Substitutions in an antibody Fv against a DUF192 protein

The target was a DUF192 domain-containing protein from Chloroflexota, possibly one domain of a larger chain.

Target sequence: MVRVGSLDFPVETAVKADDRIRGLSGRASLDAGTGMLFIFEKAERLRFWMREMEIPLDMVWISEDCRVVDVSENVPFPDPETSLEDLPRYAPESPAKYVLEINGGEAADLGLGVGDEVEFLNAIAGRFDC

Starting Fv: VH: DVQLQESGPSLVKPSQTLSLTCSVTGDSISNDYWSWIRKFPGNRLEYMGYVYNPRSKKYNPSLKSRISITRDTSKNQYYLDLNSVTTEDTATYYCANYRPFYWGQGTLVTVSA VL: DIVLTQSPATLSVTPGNSVSLSCRASQSVLQFFHWYQQKSHESPRLLIKYILRRASGIPSRFRGRGRGTRFRLSINSVETEDFGMYFCQQLFGGSATFGGGTKLEIK

Predicted structure:
Amino acid sequence: MVRVGSLDFPVETAVKADDRIRGLSGRASLDAGTGMLFIFEKAERLRFWMREMEIPLDMVWISEDCRVVDVSENVPFPDPETSLEDLPRYAPESPAKYVLEINGGEAADLGLGVGDEVEFLNAIAGRFDC
Amino acid sequence: DVQLQESGPSLVKPSQTLSLTCSVTGDSISNDYWSWIRKFPGNRLEYMGYVYNPRSKKYNPSLKSRISITRDTSKNQYYLDLNSVTTEDTATYYCANYRPFYWGQGTLVTVSA
Amino acid sequence: DIVLTQSPATLSVTPGNSVSLSCRASQSVLQFFHWYQQKSHESPRLLIKYILRRASGIPSRFRGRGRGTRFRLSINSVETEDFGMYFCQQLFGGSATFGGGTKLEIK
């Protein structure tokens, strides 16, 4: 469970490199109100892509201080014919250690934004730095 | 501003397929999930299902294999096909985005011999 | 399947009085819960999204509250334009359902 402000999201986690690379690729849908939390070892200007994605996503970029530092809203999935070299890359305005991916448009609809506090709950409580 | 408009027949005979079109203006249908919702006599609302693309669909289990929701991005339209209708399918049919925060005006479809 | 149970089915009120409508979910929907109003001969209109967030143009006399499985819609000082049907709705975890509705009518 990831809490962003007063909002709770059940998540799958992607901690290992293989899991982070796979992400949500090839998923036909993402259930409303759920997401994937990507966890890195250090904060940096991460670069994400939508490789093999079939649905649009919001990318919520979270600092090592457990605050939202940027949101990439309604990121489109690519044309299947796009080469790996030509895939757009998405990055936060500030260094991030975590990324929460949710359905495209949910962040705006919920009023989720930069500055919101982030807390990891339940199975991930106390296992990472939030 | 996103606007949705239903079109199709107002009368369908039992055992036929009910087919409706939703025309979307003000945004591309590629930017959201799109749904069909119906209101029965007696004011009960039923969420029928939604589509994003051919692989990203979800249908109400009560409609099982009778329902198909499809889209045509070149026309900015999406469609409802409901097979093997009965008088119990008489309702006002709405198109909407999937949440559904934006609604069409609705179209009454009567299933009668 | 998440069942939403609205109560009461009908609520008669004199304009100027306040009312509260209930909706109960058969299991938790977290914050993914919304309220709609439908007046005669109109499409449903979003009133409140995500339990408590009023939609654009909705008067402050409409207030939502709740958490998890129990939700309420309050209307302070009911006005004549408020009469009609009220529906709760959830969209969570691949489930999408409406409540059975509450009819708000003049006493």

Residues are numbered sequentially along each chain. The site comprised a strand and loop at target Leu7 to Pro10, loops around Ala28, Ala32, Glu54 and Phe77, and a helix bearing Asp109 and Leu110. Every structure and binding effect described here was computed, not measured. Each design was built on and compared with the current lead, initially the starting Fv.

Design 1. Heavy-chain R99N replaced a CDR-H3 arginine that formed a salt bridge with target Asp109. This was predicted to weaken binding greatly, and no reliable pose emerged. Asparagine is shorter and neutral, so the site probably needed arginine's reach, charge or both.

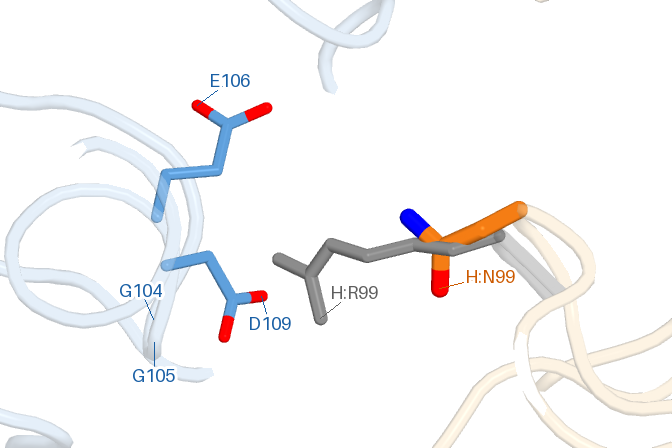
Heavy-chain R99N near target Gly105 and Asp109, with the old side chain gray, the new one orange and target residues blue. These views use one predicted model apiece and draw its polar contacts as dashes; the text counts only contacts that most of the models share.

Design 2. Light-chain F32A/R53Q/F92D changed Phe32, which lay against target Phe9 and Gly33, Arg53, against Leu110, and Phe92, against Pro10. Predicted binding fell sharply, leaving the pose uncertain. Stripping aromatic rings from nonpolar contacts was a plausible cause, though the substitutions could not be judged separately.

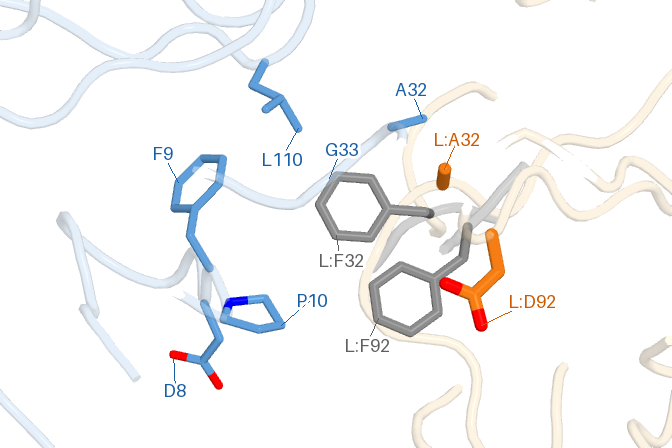
Light-chain F32A and F92D, overlaid on the earlier pose, near target Phe9, Pro10 and Gly33.

Design 3. Heavy-chain Y33L/R55V came with light-chain F32Q. Tyr33 grazed target Ser29, Ile55 and Asn103, Arg55 made a salt bridge with Glu54 and a hydrogen bond to the Gly26 backbone, and Phe32 touched Phe9 and Gly33. The set was predicted to weaken binding severely and gave no dependable pose. Valine cannot pair with a carboxylate, and glutamine made a nonpolar contact polar; either may have mattered.

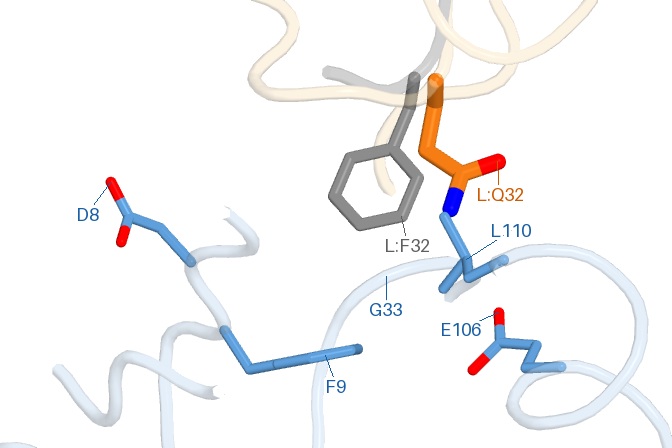
Light-chain F32Q, overlaid on the earlier pose, near target Phe9 and Gly33.

Design 4. Light-chain F32I alone replaced the CDR-L1 ring resting on target Phe9 and Gly33. It was predicted to weaken binding, and the Fv could not be placed with confidence. Hydrophobicity was apparently not enough: isoleucine branches near the backbone and may have fitted this surface poorly.

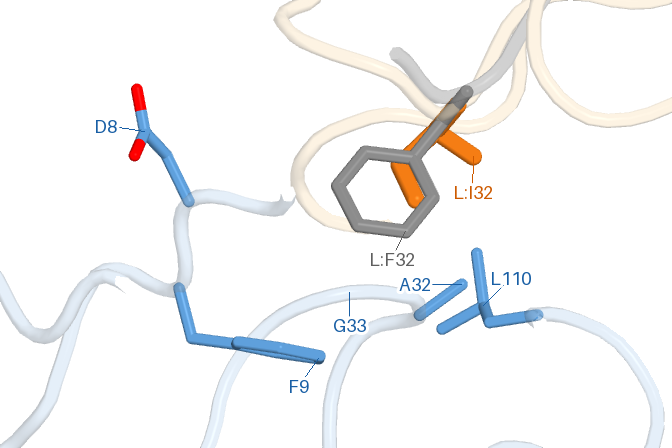
Light-chain F32I near target Phe9, Ala32 and Gly33.

Design 5. Light-chain G93R put a side chain on a CDR-L3 glycine whose backbone hydrogen-bonded to that of target Ala32. The substitution was predicted to strengthen binding and became the current lead. Arg93 kept the bond and packed against target Pro10 and Thr34, while light-chain Phe92 gained contact with target Gly33. The long side chain probably covered surface that glycine had left bare.

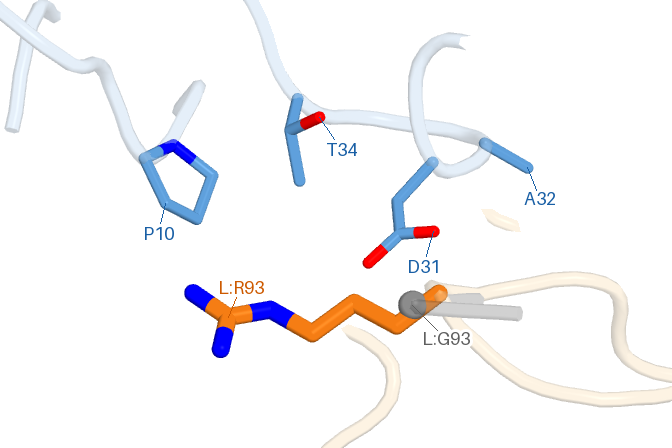
Light-chain G93R near target Pro10, Asp31, Ala32 and Thr34.

Design 6. Heavy-chain S56N was paired with light-chain F32M. Ser56 hydrogen-bonded to the target Ala28 backbone, and Phe32 still met Phe9 and Gly33. Predicted binding strengthened, and both substitutions were carried forward. Asn56 kept the bond and added packing on target Ala28 and Ser29, while Met32 lay against Ala32 and Gly33. Heavy-chain Asn53 lost its bond to the target Glu54 backbone, and light-chain Leu91 loosened from target Ala32. Flexible, unbranched methionine may have fitted where isoleucine had not, but neither substitution could be credited alone.

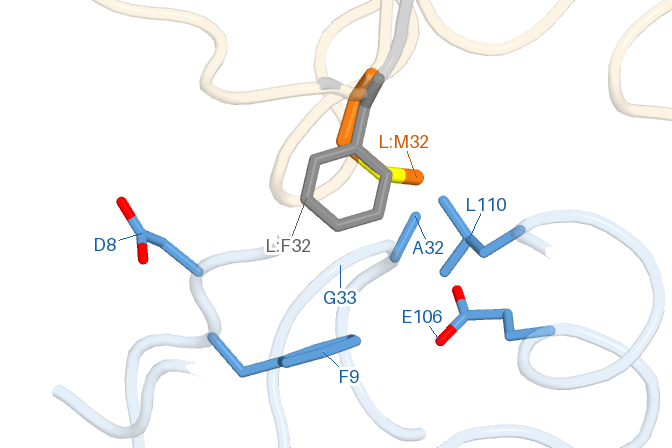
Light-chain F32M near target Phe9, Ala32 and Gly33.

Design 7. Light-chain L30S/Y50R altered Leu30, which touched target Asp8 and Pro10, and CDR-L2 Tyr50, which rested on Asp109 and Leu110. Binding was predicted to be far weaker, with no trustworthy pose. Although arginine could in principle pair with target Asp109, the loss of nonpolar packing at either position may have counted for more.

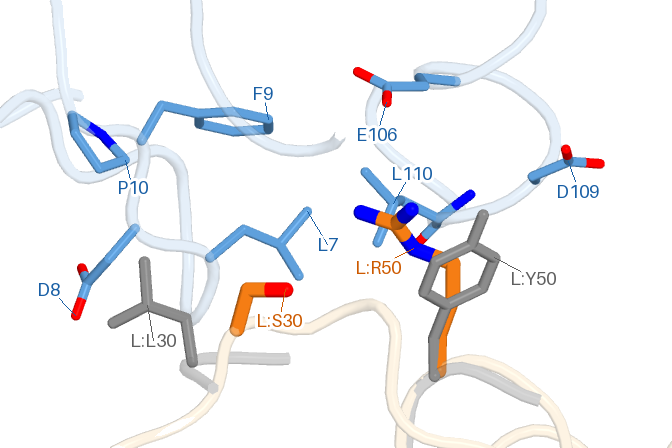
Light-chain L30S and Y50R, overlaid on the earlier pose, near target Asp8, Pro10, Asp109 and Leu110.

Design 8. Heavy-chain Y98F took the hydroxyl from a tyrosine touching target Ala32, and light-chain Y50S removed the ring lying on Asp109 and Leu110. Together they were predicted to weaken binding greatly, and the pose was unresolved. Serine is too small to cover the helix as tyrosine did, a likely cost, although Y98F may also have contributed.

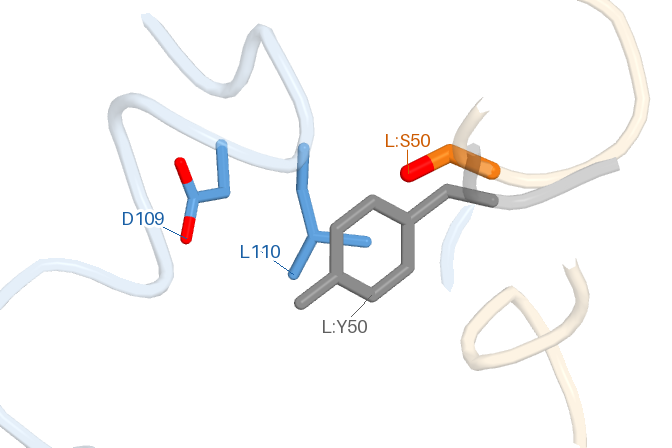
Light-chain Y50S, overlaid on the earlier pose, near target Asp109 and Leu110.

Design 9. Heavy-chain Y33Q/R55Q changed Tyr33, which brushed target Ile55 and Asn103, and CDR-H2 Arg55, which packed on Ala28 and paired with Glu54. A large loss of binding was predicted, and no convincing pose was found. Glutamine is long and polar but uncharged, so the missing salt bridge was a reasonable suspect.

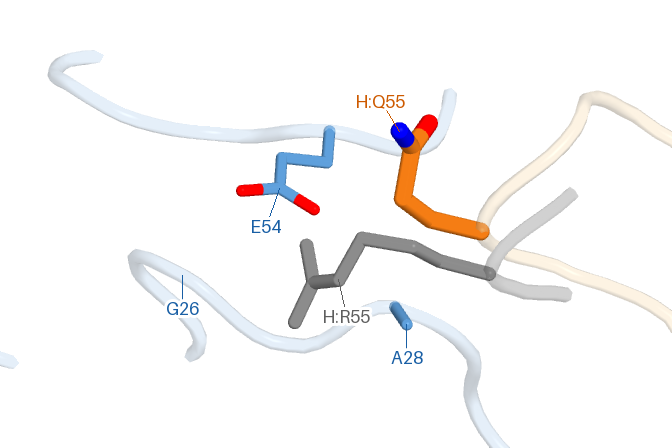
Heavy-chain R55Q near target Gly26, Ala28 and Glu54.

Design 10. Heavy-chain R55N/R99H replaced the arginines paired with target Glu54 and Asp109. Light-chain Q31I replaced a glutamine that touched target Leu7 and hydrogen-bonded to the Asp8 backbone. The combination was predicted to weaken binding drastically, without a reliable pose. It put both salt bridges at risk and introduced a side chain unable to hydrogen-bond, so no single cause stood out.

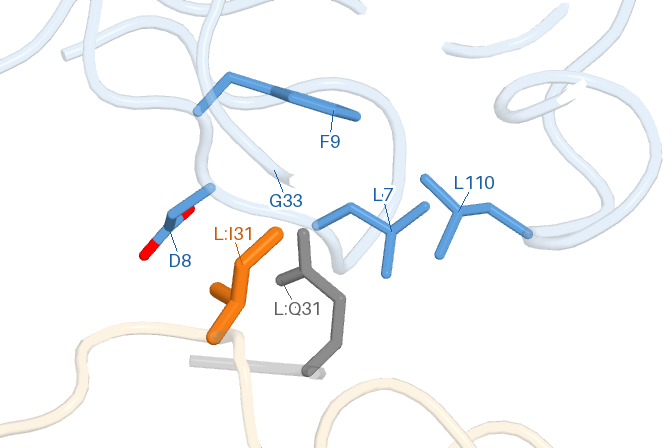
Light-chain Q31I near target Leu7, Asp8 and Phe9.

Design 11. Heavy-chain Y98F accompanied light-chain L30Q/R53P. Tyr98 touched target Ala32, Leu30 touched Asp8 and Pro10, and Arg53 packed on Leu110 while hydrogen-bonding to the Asp109 backbone. Predicted binding weakened greatly. Phe98 and Pro53 made no lasting target contact, and Gln30 retained only Pro10. Light-chain Lys49 lost a salt bridge with target Asp109, and light-chain Arg93 left Pro10. New contacts from heavy-chain Arg99 to target Gly104 and Gly105, and from light-chain Phe92 to Thr34, apparently could not offset the weaker hold on the helix and strand.

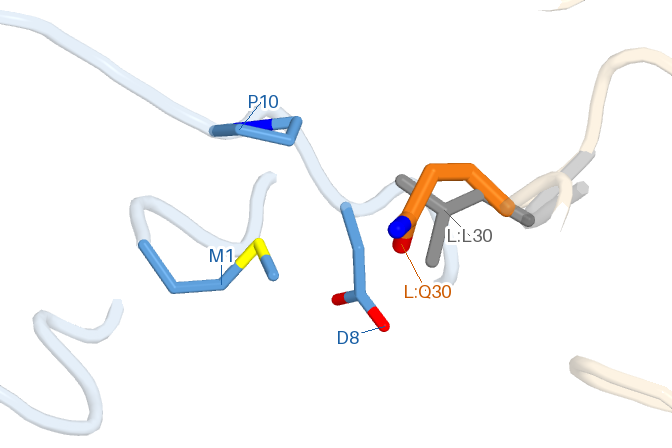
Light-chain L30Q near target Met1, Asp8 and Pro10.

Design 12. Heavy-chain R55I replaced the arginine on target Ala28 and Glu54, and light-chain L91V shortened a leucine that only skimmed Ala32. The pair was predicted to weaken binding substantially and yielded no credible pose. Because Leu91 made so little contact, losing the charge beside target Glu54 seemed the likelier explanation.

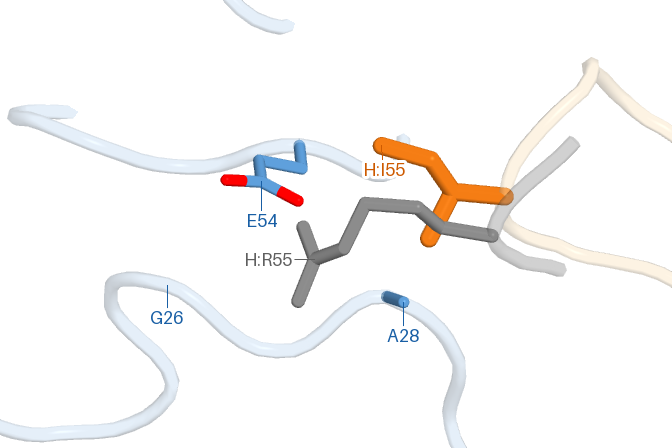
Heavy-chain R55I near target Gly26, Ala28 and Glu54.

Design 13. Heavy-chain Y52F removed the hydroxyl from a CDR-H2 ring lying against target Phe77. Predicted binding was essentially unchanged, and the current lead was kept. Phe52 touched target Ile55 and Pro56 as well as Phe77. The hydroxyl thus seemed dispensable, and the extra packing brought no evident benefit.

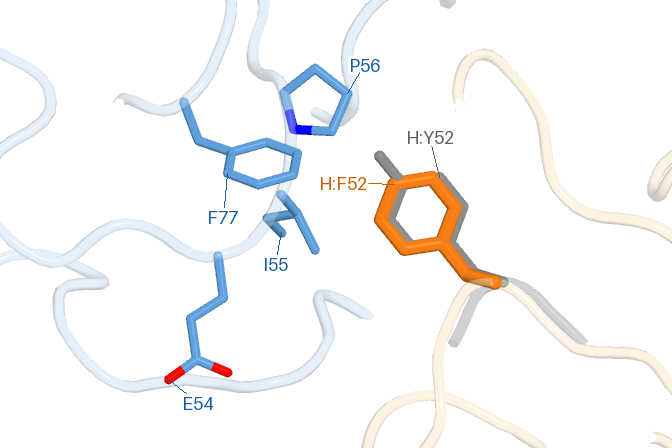
Heavy-chain Y52F near target Ile55, Pro56 and Phe77.

Design 14. Light-chain L30F/I51T/A96S enlarged Leu30, which touched target Asp8 and Pro10, and changed Ile51 and Ala96, neither in steady contact with the target. This set was predicted to strengthen binding and became the current lead. Phe30 kept leucine's contacts and reached target Met1, while Thr51 and Ser96 stayed out of contact. In the light chain, Tyr50 gained a hydrogen bond to target Asp109, Phe92 reached Thr34, and Arg93 left Pro10 and formed a salt bridge with Asp31; Lys49 lost its bridge to Asp109. The broader ring plausibly helped, but indirect effects of the other substitutions could not be excluded.

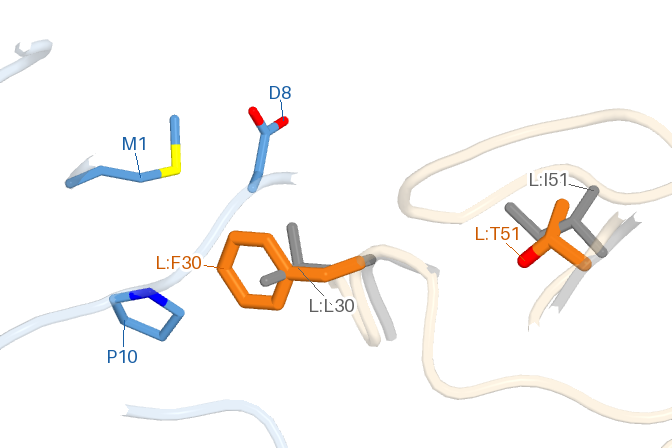
Light-chain L30F and I51T, with target Met1, Asp8 and Pro10.

Design 15. Heavy-chain R55M was combined with light-chain Y50I/R93F. Arg55 paired with target Glu54, Tyr50 bonded to Asp109 and covered Leu110, and Arg93 paired with Asp31 beside Thr34. A steep fall in binding was predicted, and the pose became unreliable. Each substitution set a nonpolar side chain beside a target carboxylate, probably leaving those charges poorly satisfied.

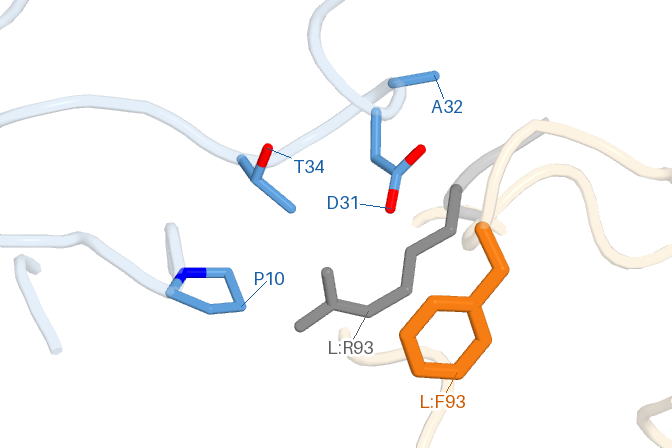
Light-chain R93F near target Asp31, Ala32 and Thr34.

Design 14 was the best overall, carrying heavy-chain S56N and light-chain L30F/F32M/I51T/G93R/A96S. It was predicted to bind far more strongly than the starting Fv, with a confidently modelled interface.

Final Fv: VH: DVQLQESGPSLVKPSQTLSLTCSVTGDSISNDYWSWIRKFPGNRLEYMGYVYNPRNKKYNPSLKSRISITRDTSKNQYYLDLNSVTTEDTATYYCANYRPFYWGQGTLVTVSA VL: DIVLTQSPATLSVTPGNSVSLSCRASQSVFQMFHWYQQKSHESPRLLIKYTLRRASGIPSRFRGRGRGTRFRLSINSVETEDFGMYFCQQLFRGSSTFGGGTKLEIK

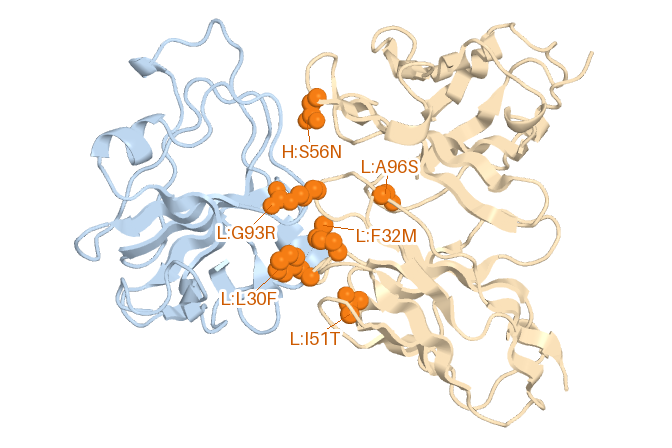
The whole final complex, with the target pale blue, the Fv pale orange and side chains that differ from the start as orange spheres.

The predictions favored positive charges facing the target's acids: heavy-chain Arg99 at Asp109, heavy-chain Arg55 at Glu54, and light-chain Arg93 and heavy-chain Lys58 at Asp31. They also favored side chains that hydrogen-bonded to the target backbone, with heavy-chain Asn56 at Ala28, light-chain Gln31 at Asp8 and light-chain Arg53 at Asp109. Packing came largely from the light chain: Phe30 and Phe92 around target Pro10, flexible Met32 on Ala32 and Gly33, and Tyr50 on Asp109 and Leu110.

The predictions argued against removing the heavy-chain arginines, placing isoleucine at light-chain position 32, or putting small or polar residues in place of the packing side chains. Of these, only R99N and F32I were tested alone, so the rest was less certain. Light-chain framework Arg67 remained near target Arg3, a possible repulsion that went untested.